# A nanobody interface on an RloB domain-containing protein

The target is an RloB domain-containing protein from Pseudomonadota, and the sequence may cover just one domain. The site combines a strand surface with neighbouring helices and loops, mixing hydrophobic and charged side chains. All structures and binding effects here are computed, not measured, and may be mistaken.

Target sequence: MRRPQRRRIPQRRRLFVGCEGESERGYGAFLTRLIEDQQLAVHLDLVVLQPGGGDPCGIVELAARRIAQKQKSRGEPYDRKIVLLDADRLGAVPERDQRLFQLSRRENIHLVWQRPCHEATLLHHIDGCERLDPQSTAGALRELRRRWNDYQKGMSANRLAERLDLDAVHRAAAVEQDLAVFLTEIGLVR

Starting nanobody (VHH): QVQLQESGGGLVQAGGSLRLSCAASERIFDAQIMGWFRQGPGKEREFAAAIFSFGGITYYADSVKGRFTISRDNDKNTVYLQMNSLKPDDTAVYYCAASFISSSPRGGSASGFNYWGQGTQVTVSS

Computed backbone of the complex, before any changes:
């Protein structure tokens, strides 16, 4: 009696995804559902980069430390490294902005800038909102809640999936270039 | 001080090829995205191609896709635009651009780029 040969399934590509907060982690978990639905061989390692309230440089420094720690403990490198960041605090300390760009280049970390914040990026997932350009975090949240009245920060993947789908992701990718690069690496876009 | 410097422009016959170079200062080459824009006679400046330092990810305007190739050489702090199958409509001043914060609003928007070269003329004769 011949047993079927057990083939080793190719390991999924592991991507580090640094999340400034729970809202970005929820979004990453929503993307994971789409990855699974599309049967893509990608694993998103979602890592919340707190302590909260850090500037963009501090967040990228923390990301670099967490990447090194996790690569050492797992014994394998990440295929790609991404950090989602709010842009509303850039420019406050120019020397730290230069440091974060130098570090991200050195460590090969792709920065997904959310302008001014995560809620503006979510807004660009909503049909008809692709060209809205809120100038403040409060403005972004207001425009988002006008179209998504029960939106709450830190929504779970299940709650996000009630409103967002693959078409919404494609819409956002058309106007969010940093996000589009990340989504392309996943295989969700082009 | 010149932060981005284009070279390689000139006159070429339709169907021909040309390679543009953009030499960047060490600091500007740390930018997350570098790219090429062009401005034809009587036209607005438009996106042609971009390359991210991350993963070698590239973007192309539909009008040049399949004919133009953007690449980077990290040893020389230089980005290249290889232009093949050139058409008279490709006649333009080509500008190198860079940004540490790639775009919002749109992939290919000039407003998303903070650093610009002086431009190099490409003329495609029929």
């Amino acid at each position: 009696m011949r047993r079927p040969q057990r083939r080793r399934i190719p390991q999924r590509r592991r991507l580090f995804v640094g999340c400034e907060g729970e809202s970005e982690r929820g979004y990453g978990a929503f993307l994971t559902r789409l990855i699974e639905d599309q049967q893509l061989a990608v694993h998103l390692d979602l890592v919340v980069l707190q302590p909260g309230g850090g500037d963009p440089c501090g967040i990228v420094e923390l990301a670099a430390r967490r990447i090194a720690q996790k690569q050492k403990s797992r014994g394998e490198p990440y295929d790609r490294k991404i950090v989602l960041l709010d842009a509303d605090r850039l420019g406050a300390v120019p020397e730290r902005d230069q440091r974060l760009f130098q570090l991200s280049r050195r460590e090969n970390i792709h920065l997904v800038w959310q302008r001014p914040c995560h809620e503006a990026t979510l807004l660009h997932h909503i049909d008809g909102c692709e060209r809205l350009d809120p100038q403040s975090t409060a403005g972004a949240l207001r425009e988002l809640r006008r179209r998504w009245n029960d939106y709450q920060k830190g929504m779970s993947a299940n709650r996000l999936a009630e409103r967002l789908d693959l078409d919404a992701v494609h819409r956002a990718a058309a106007v969010e270039q940093d996000l589009a690069v990340f989504l392309t690496e996943i295989g969700l876009v082009r | 001080q010149v932060q981005l410097q284009e070279s390689g422009g000139g006159l070429v016959q339709a169907g021909g090829s040309l390679r543009l170079s953009c030499a960047a200062s060490e600091r500007i080459f740390d930018a997350q995205i570098m790219g090429w824009f062009r401005q034809g006679p009587g036209k607005e400046r438009e996106f042609a191609a971009a390359i991210f330092s991350f993963g070698g990810i590239t973007y192309y305007a539909d009008s040049v896709k399949g004919r133009f190739t953007i690449s980077r050489d990290n040893d020389k702090n230089t980005v290249y635009l290889q232009m093949n199958s050139l058409k008279p409509d490709d006649t333009a001043v080509y500008y190198c651009a860079a940004s540490f914060i790639s775009s919002s609003p749109r992939g290919g928007s000039a407003s998303g780029f903070n650093y610009w070269g002086q431009g190099t003329q490409v003329t495609v004769s029929s």

Numbering is sequential along each chain, with no antibody scheme. At the start, binder CDR1 meets target R105, H110, L111 and D178, CDR2 gathers around target H110 and V181, and CDR3 reaches target L90, F101, W113 and V175. Each step edits the parent, the best design so far. Edits always name binder residues.

## The loops around target R105, H110 and V175

Step 1, D30S+F54Y, is predicted to destabilize the complex. In the parent, binder D30 in CDR1 forms a salt bridge with target R105, while binder F54 in CDR2 rests against target R80, I82, H110, V181 and E185. The variant cannot be placed reliably, so its contacts are unknown. Serine lacks the charge for the salt bridge, a plausible cost, but the two edits are not separated.

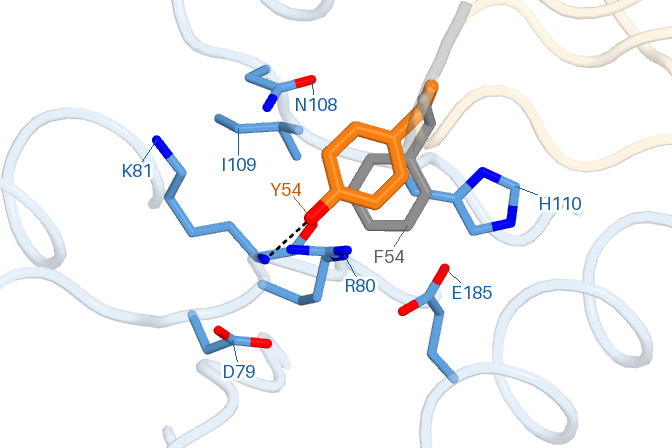
F54Y near target R80, H110 and E185, with the old side chain gray, the new one orange and target residues blue. Dashes in these pictures mark polar contacts in a single prediction; the text goes by what most predictions agree on, which may be fewer bonds.

In step 2, F29S+R106L, predicted binding is reduced. Binder F29 in CDR1 lies against target R105, and binder R106 in CDR3 against target A174 and V175. Serine gives up a broad aromatic surface, and leucine gives up reach and charge. Either could matter, and no dependable pose emerges to distinguish them.

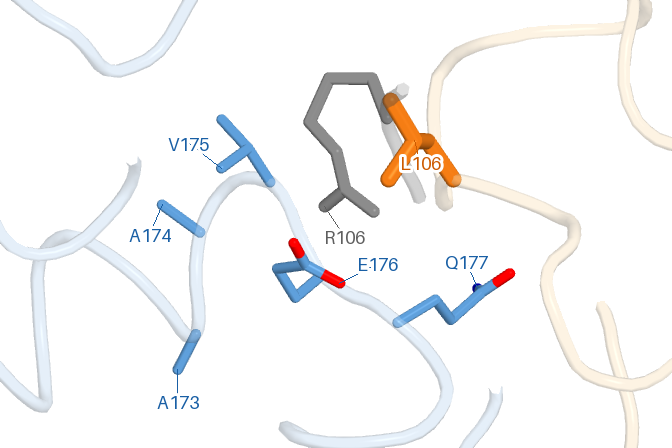
R106L beside target A174 and V175, with the variant laid onto the earlier design's pose.

Step 3, D30K, is expected to reduce affinity sharply. The variant's placement is uncertain, but this edit stands alone. It replaces the acidic partner of target R105 with a positive side chain, probably turning attraction into repulsion.

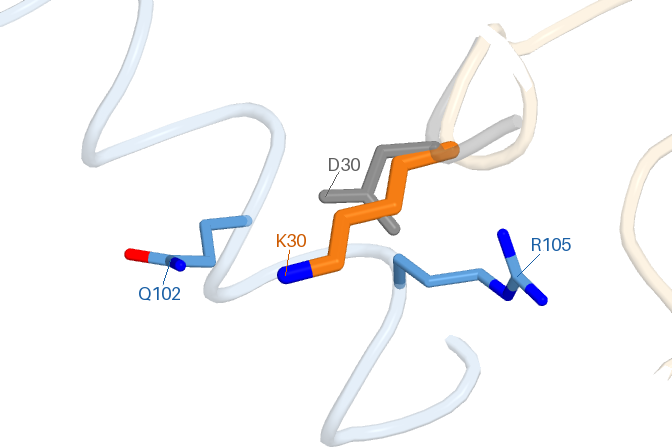
D30K near target Q102 and R105, with the variant superposed on the earlier design's pose.

## The contacts with target F101 and the strand surface

Step 4, F100I+R106H, scores below the parent. Binder F100 in CDR3 has its ring against target F101, a flat contact that branched isoleucine may reproduce poorly. Histidine is shorter than binder R106 and usually uncharged, so it may not serve as well near target V175. With the binding geometry unresolved, both explanations are tentative.

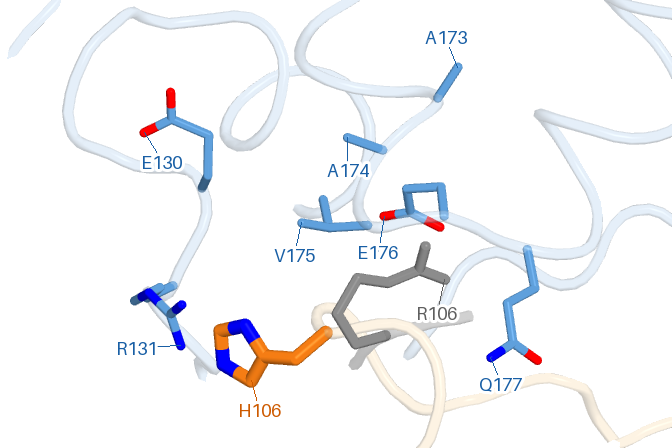
R106H with target E130, R131, A174 and V175.

Step 5, F54Q+F100W, is predicted to be strongly deleterious. Glutamine replaces the ring that lies against target I82, H110 and V181 with a flexible polar chain, while tryptophan enlarges the one facing target F101. The model settles on no convincing arrangement, and the loss cannot be assigned to either edit.

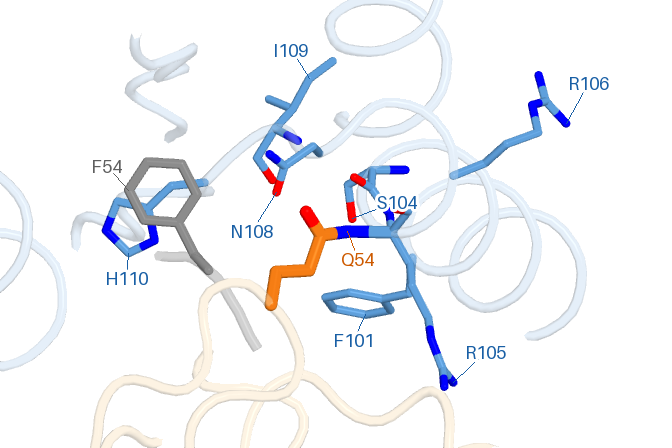
F54Q with target R105, N108, I109 and H110.

With F54Q+S102G in step 6, predicted binding is reduced. Binder S102 in CDR3 only grazes target W113, R115, Q177 and D178, and glycine may loosen the loop. The pose is again uncertain. Both glutamine variants fall behind, suggesting that binder position 54 prefers a ring, although F54Q is never tested alone.

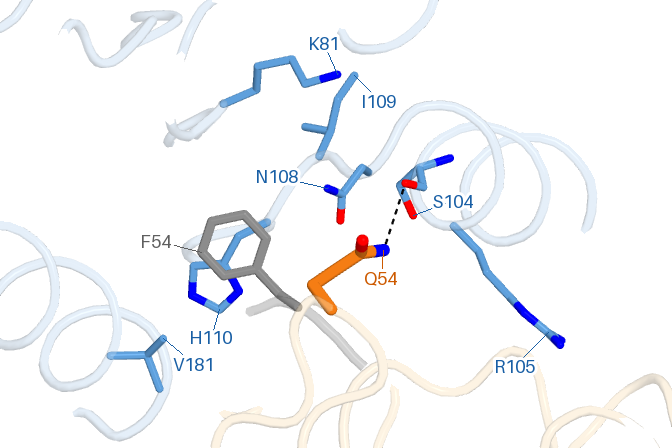
F54Q among target N108, H110 and V181.

## CDR3 near target H124

Step 7, P105R, is predicted to stabilize the complex. Binder P105 makes only glancing contact with target V175 and E176, whereas the arginine extends to lie against target H124. The longer reach probably helps, and removing proline may also let the backbone adjust. P105R is carried forward, so both chains now have an R105.

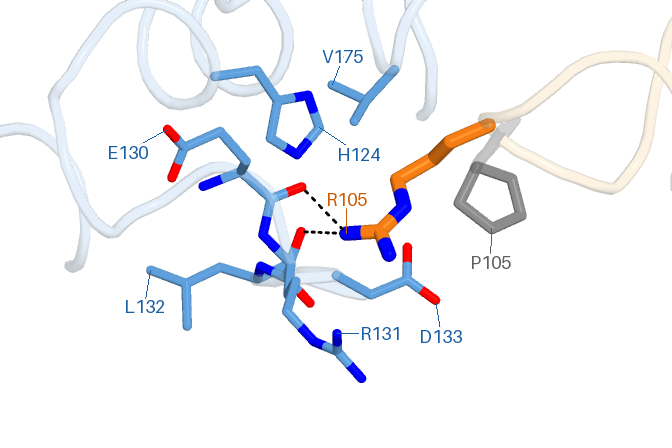
P105R near target H124, L132, D133 and V175.

## CDR2 between target H110 and V181

Step 8, F52S, is expected to reduce affinity. Binder F52 spans target H110, Q177 and V181, but serine keeps only the V181 contact. The small side chain apparently leaves too much of this surface uncovered.

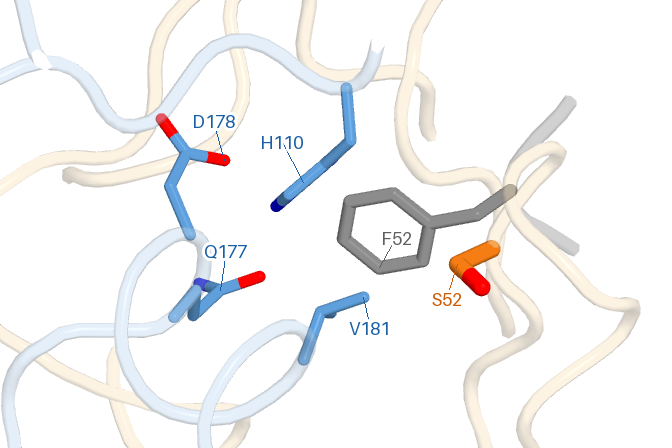
F52S with target H110, Q177, D178 and V181.

F52G, in step 9, scores far below the parent. Glycine removes the side chain entirely, and the complex can no longer be modelled with confidence. Together with serine, it suggests that bulk at binder position 52 helps seat CDR2.

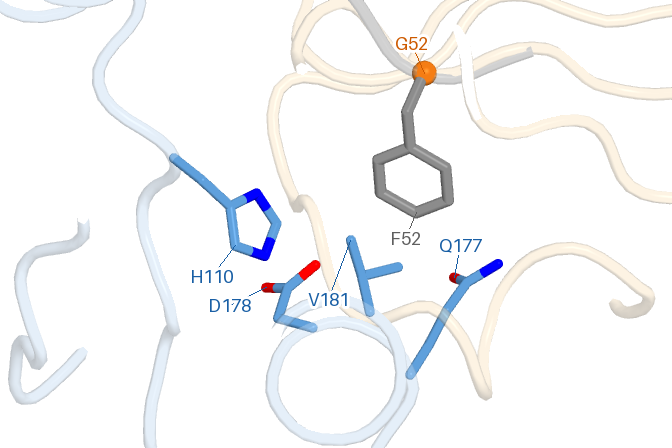
F52G near target H110, Q177 and V181, with the variant overlaid on the earlier design's pose.

## CDR3 beside target F101, R115 and Q177

Step 10, F100W+G108N, leaves predicted binding essentially unchanged. Tryptophan keeps the contact that binder F100 makes with target F101. Asparagine hydrogen-bonds to target Q177, which binder G108 scarcely reaches. The larger ring seems tolerated here, and the new bond may do little more than replace one to water. Neither edit is kept.

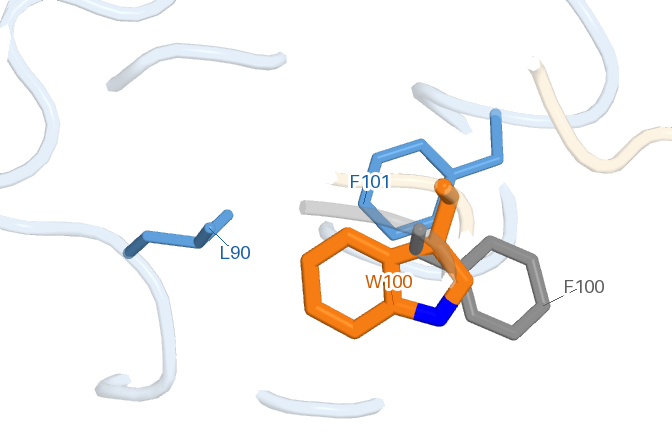
F100W beside target L90 and F101.

Step 11, S103N, is predicted to be neutral. Asparagine turns a faint touch on target R115 into packing, and binder S102 gains a hydrogen bond to target Q177. Meanwhile, binder I57 loses contact with target E185, and binder framework residue R72 is no longer close to the like charge of target R105. These shifts may offset one another, and the parent stays.

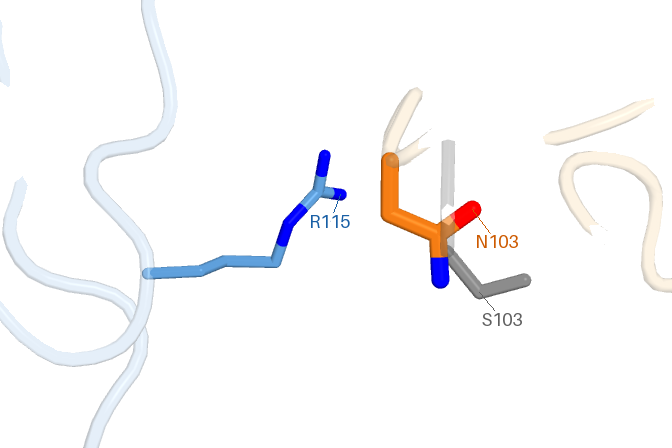
S103N beside target R115, with the old binder laid onto the new pose.

## The CDR2 face and the adjoining CDR3 contacts

Step 12, F52Y+F54Y, is expected to enhance affinity. Binder Y52 retains the packing on target H110, Q177 and V181 and adds a hydrogen bond to target D178. Binder Y54 keeps target R80, H110 and V181, exchanging I82 and E185 for N108 and I109. Elsewhere, the binder G55 backbone hydrogen-bonds to target N108, binder Y59 settles against target Q177, and binder R105 hydrogen-bonds to target H124.

Tyrosine plausibly suits this partly polar surface because it preserves the ring while adding a hydroxyl. Both edits are carried forward, with neither credited alone. The presence of F54Y here also makes D30S the likelier liability in step 1.

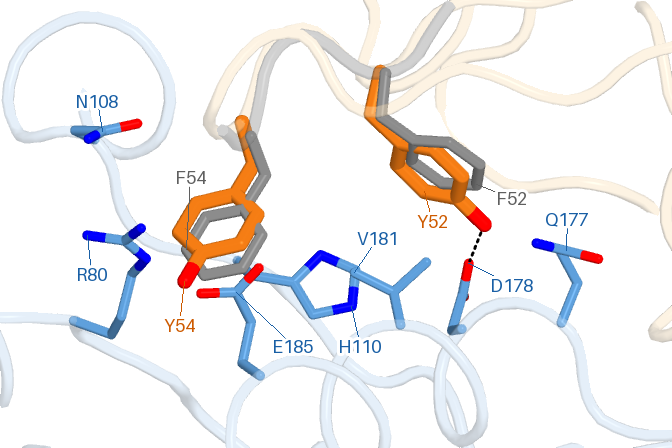
F52Y and F54Y among target R80, N108, H110, D178 and V181.

In step 13, I57F+I101P, predicted binding is improved. Binder F57 in CDR2 keeps the isoleucine's contact with target V181. In CDR3, binder P101 stays on target W113 and trades target L90 for F101. Proline may fit well against these rings and stiffen the loop. However, binder R105 loses hydrogen bonds to target H124 and the backbones of target E130 and L132, so the contacts do not fully explain the gain. Both edits join the parent.

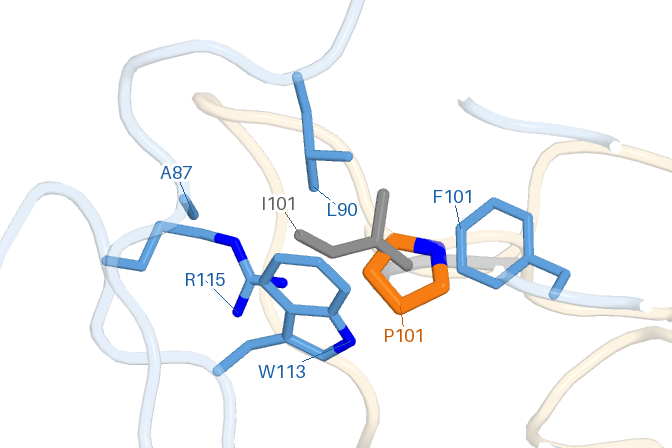
I101P with target L90, F101 and W113.

Step 14, F57W+S103G, is predicted to destabilize the complex substantially. Tryptophan stays on target V181 and adds packing and a hydrogen bond with target E185. Binder R105 gains a salt bridge to target D133, and binder R106 gains contact with target V175.

Against this, binder Y54 leaves target V181, and glycine gives up the contact of binder S103 with target D88, merely brushing target W113, R115 and D178. Crowding in CDR2 or a looser CDR3 could be responsible, but the contacts do not clearly account for so large a drop.

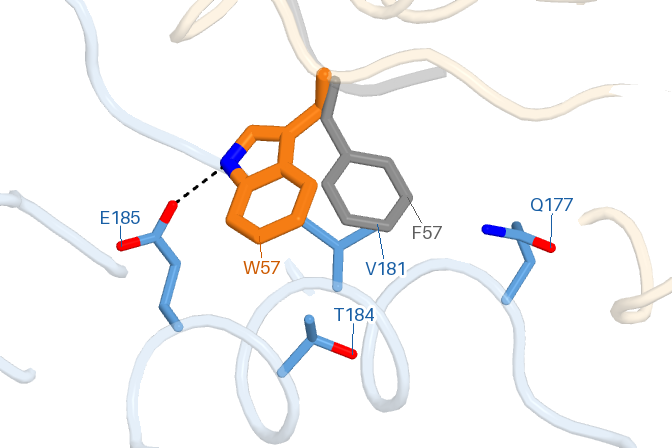
F57W with target Q177, V181, T184 and E185.

Step 15, F100L+R105K, is predicted to be strongly deleterious. Leucine hardly reaches target F101, where binder F100 packs. Lysine lies against target D133, and the backbone hydrogen bond from binder position 105 to target R115 disappears. Binder Q32 gains packing on target L111 but loses its hydrogen bond to target W113. Lysine has the same backbone as arginine, so the loop probably shifts, though either edit could be the cause.

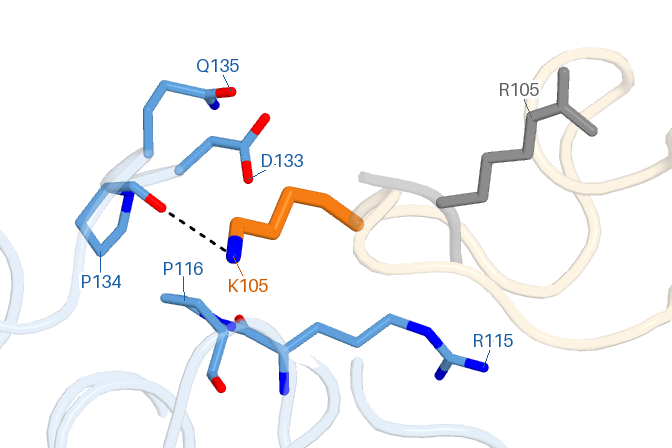
R105K near target R115, D133 and Q135.

## The resulting complex

The best design overall comes from step 13 and carries F52Y+F54Y+I57F+I101P+P105R. It scores far above the start, and its interface is predicted with confidence.

Final nanobody: QVQLQESGGGLVQAGGSLRLSCAASERIFDAQIMGWFRQGPGKEREFAAAIYSYGGFTYYADSVKGRFTISRDNDKNTVYLQMNSLKPDDTAVYYCAASFPSSSRRGGSASGFNYWGQGTQVTVSS

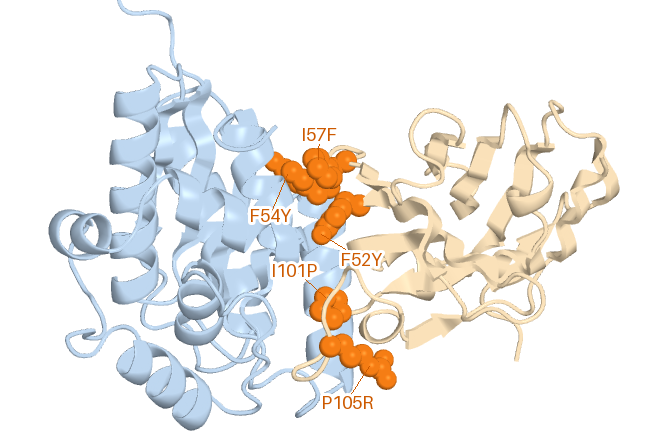
The whole final complex, with the target pale blue, the binder pale orange and side chains that differ from the start as orange spheres.

## What this target wants from a binder

In CDR1, the predictions favor an acidic residue at binder position 30 facing target R105. The best design also keeps binder F29 against that arginine, and binder Q32 hydrogen-bonded to target W113, D178 and the L111 backbone.

In CDR2, they favor aromatic side chains over target H110 and V181: tyrosines at binder positions 52 and 54, with the former bonding to target D178, and phenylalanine at 57.

In CDR3, they favor a ring at binder position 100 against target F101, proline at 101 against target F101 and W113, and arginine at 105. Binder R106 also remains, ending with a hydrogen bond to target H124 and a salt bridge to target D133. Support for binder positions 29, 54, 57, 100, 101 and 106 comes only from paired edits.

The clearest things to avoid are a positive charge at binder position 30 and a very small residue at 52. Paired edits also caution against glutamine at 54, aliphatic side chains at 100, glycine at 102 or 103, and replacing either CDR3 arginine. Extra hydrogen bonds alone do not ensure better predicted binding, and appear most useful when the aromatic packing is preserved.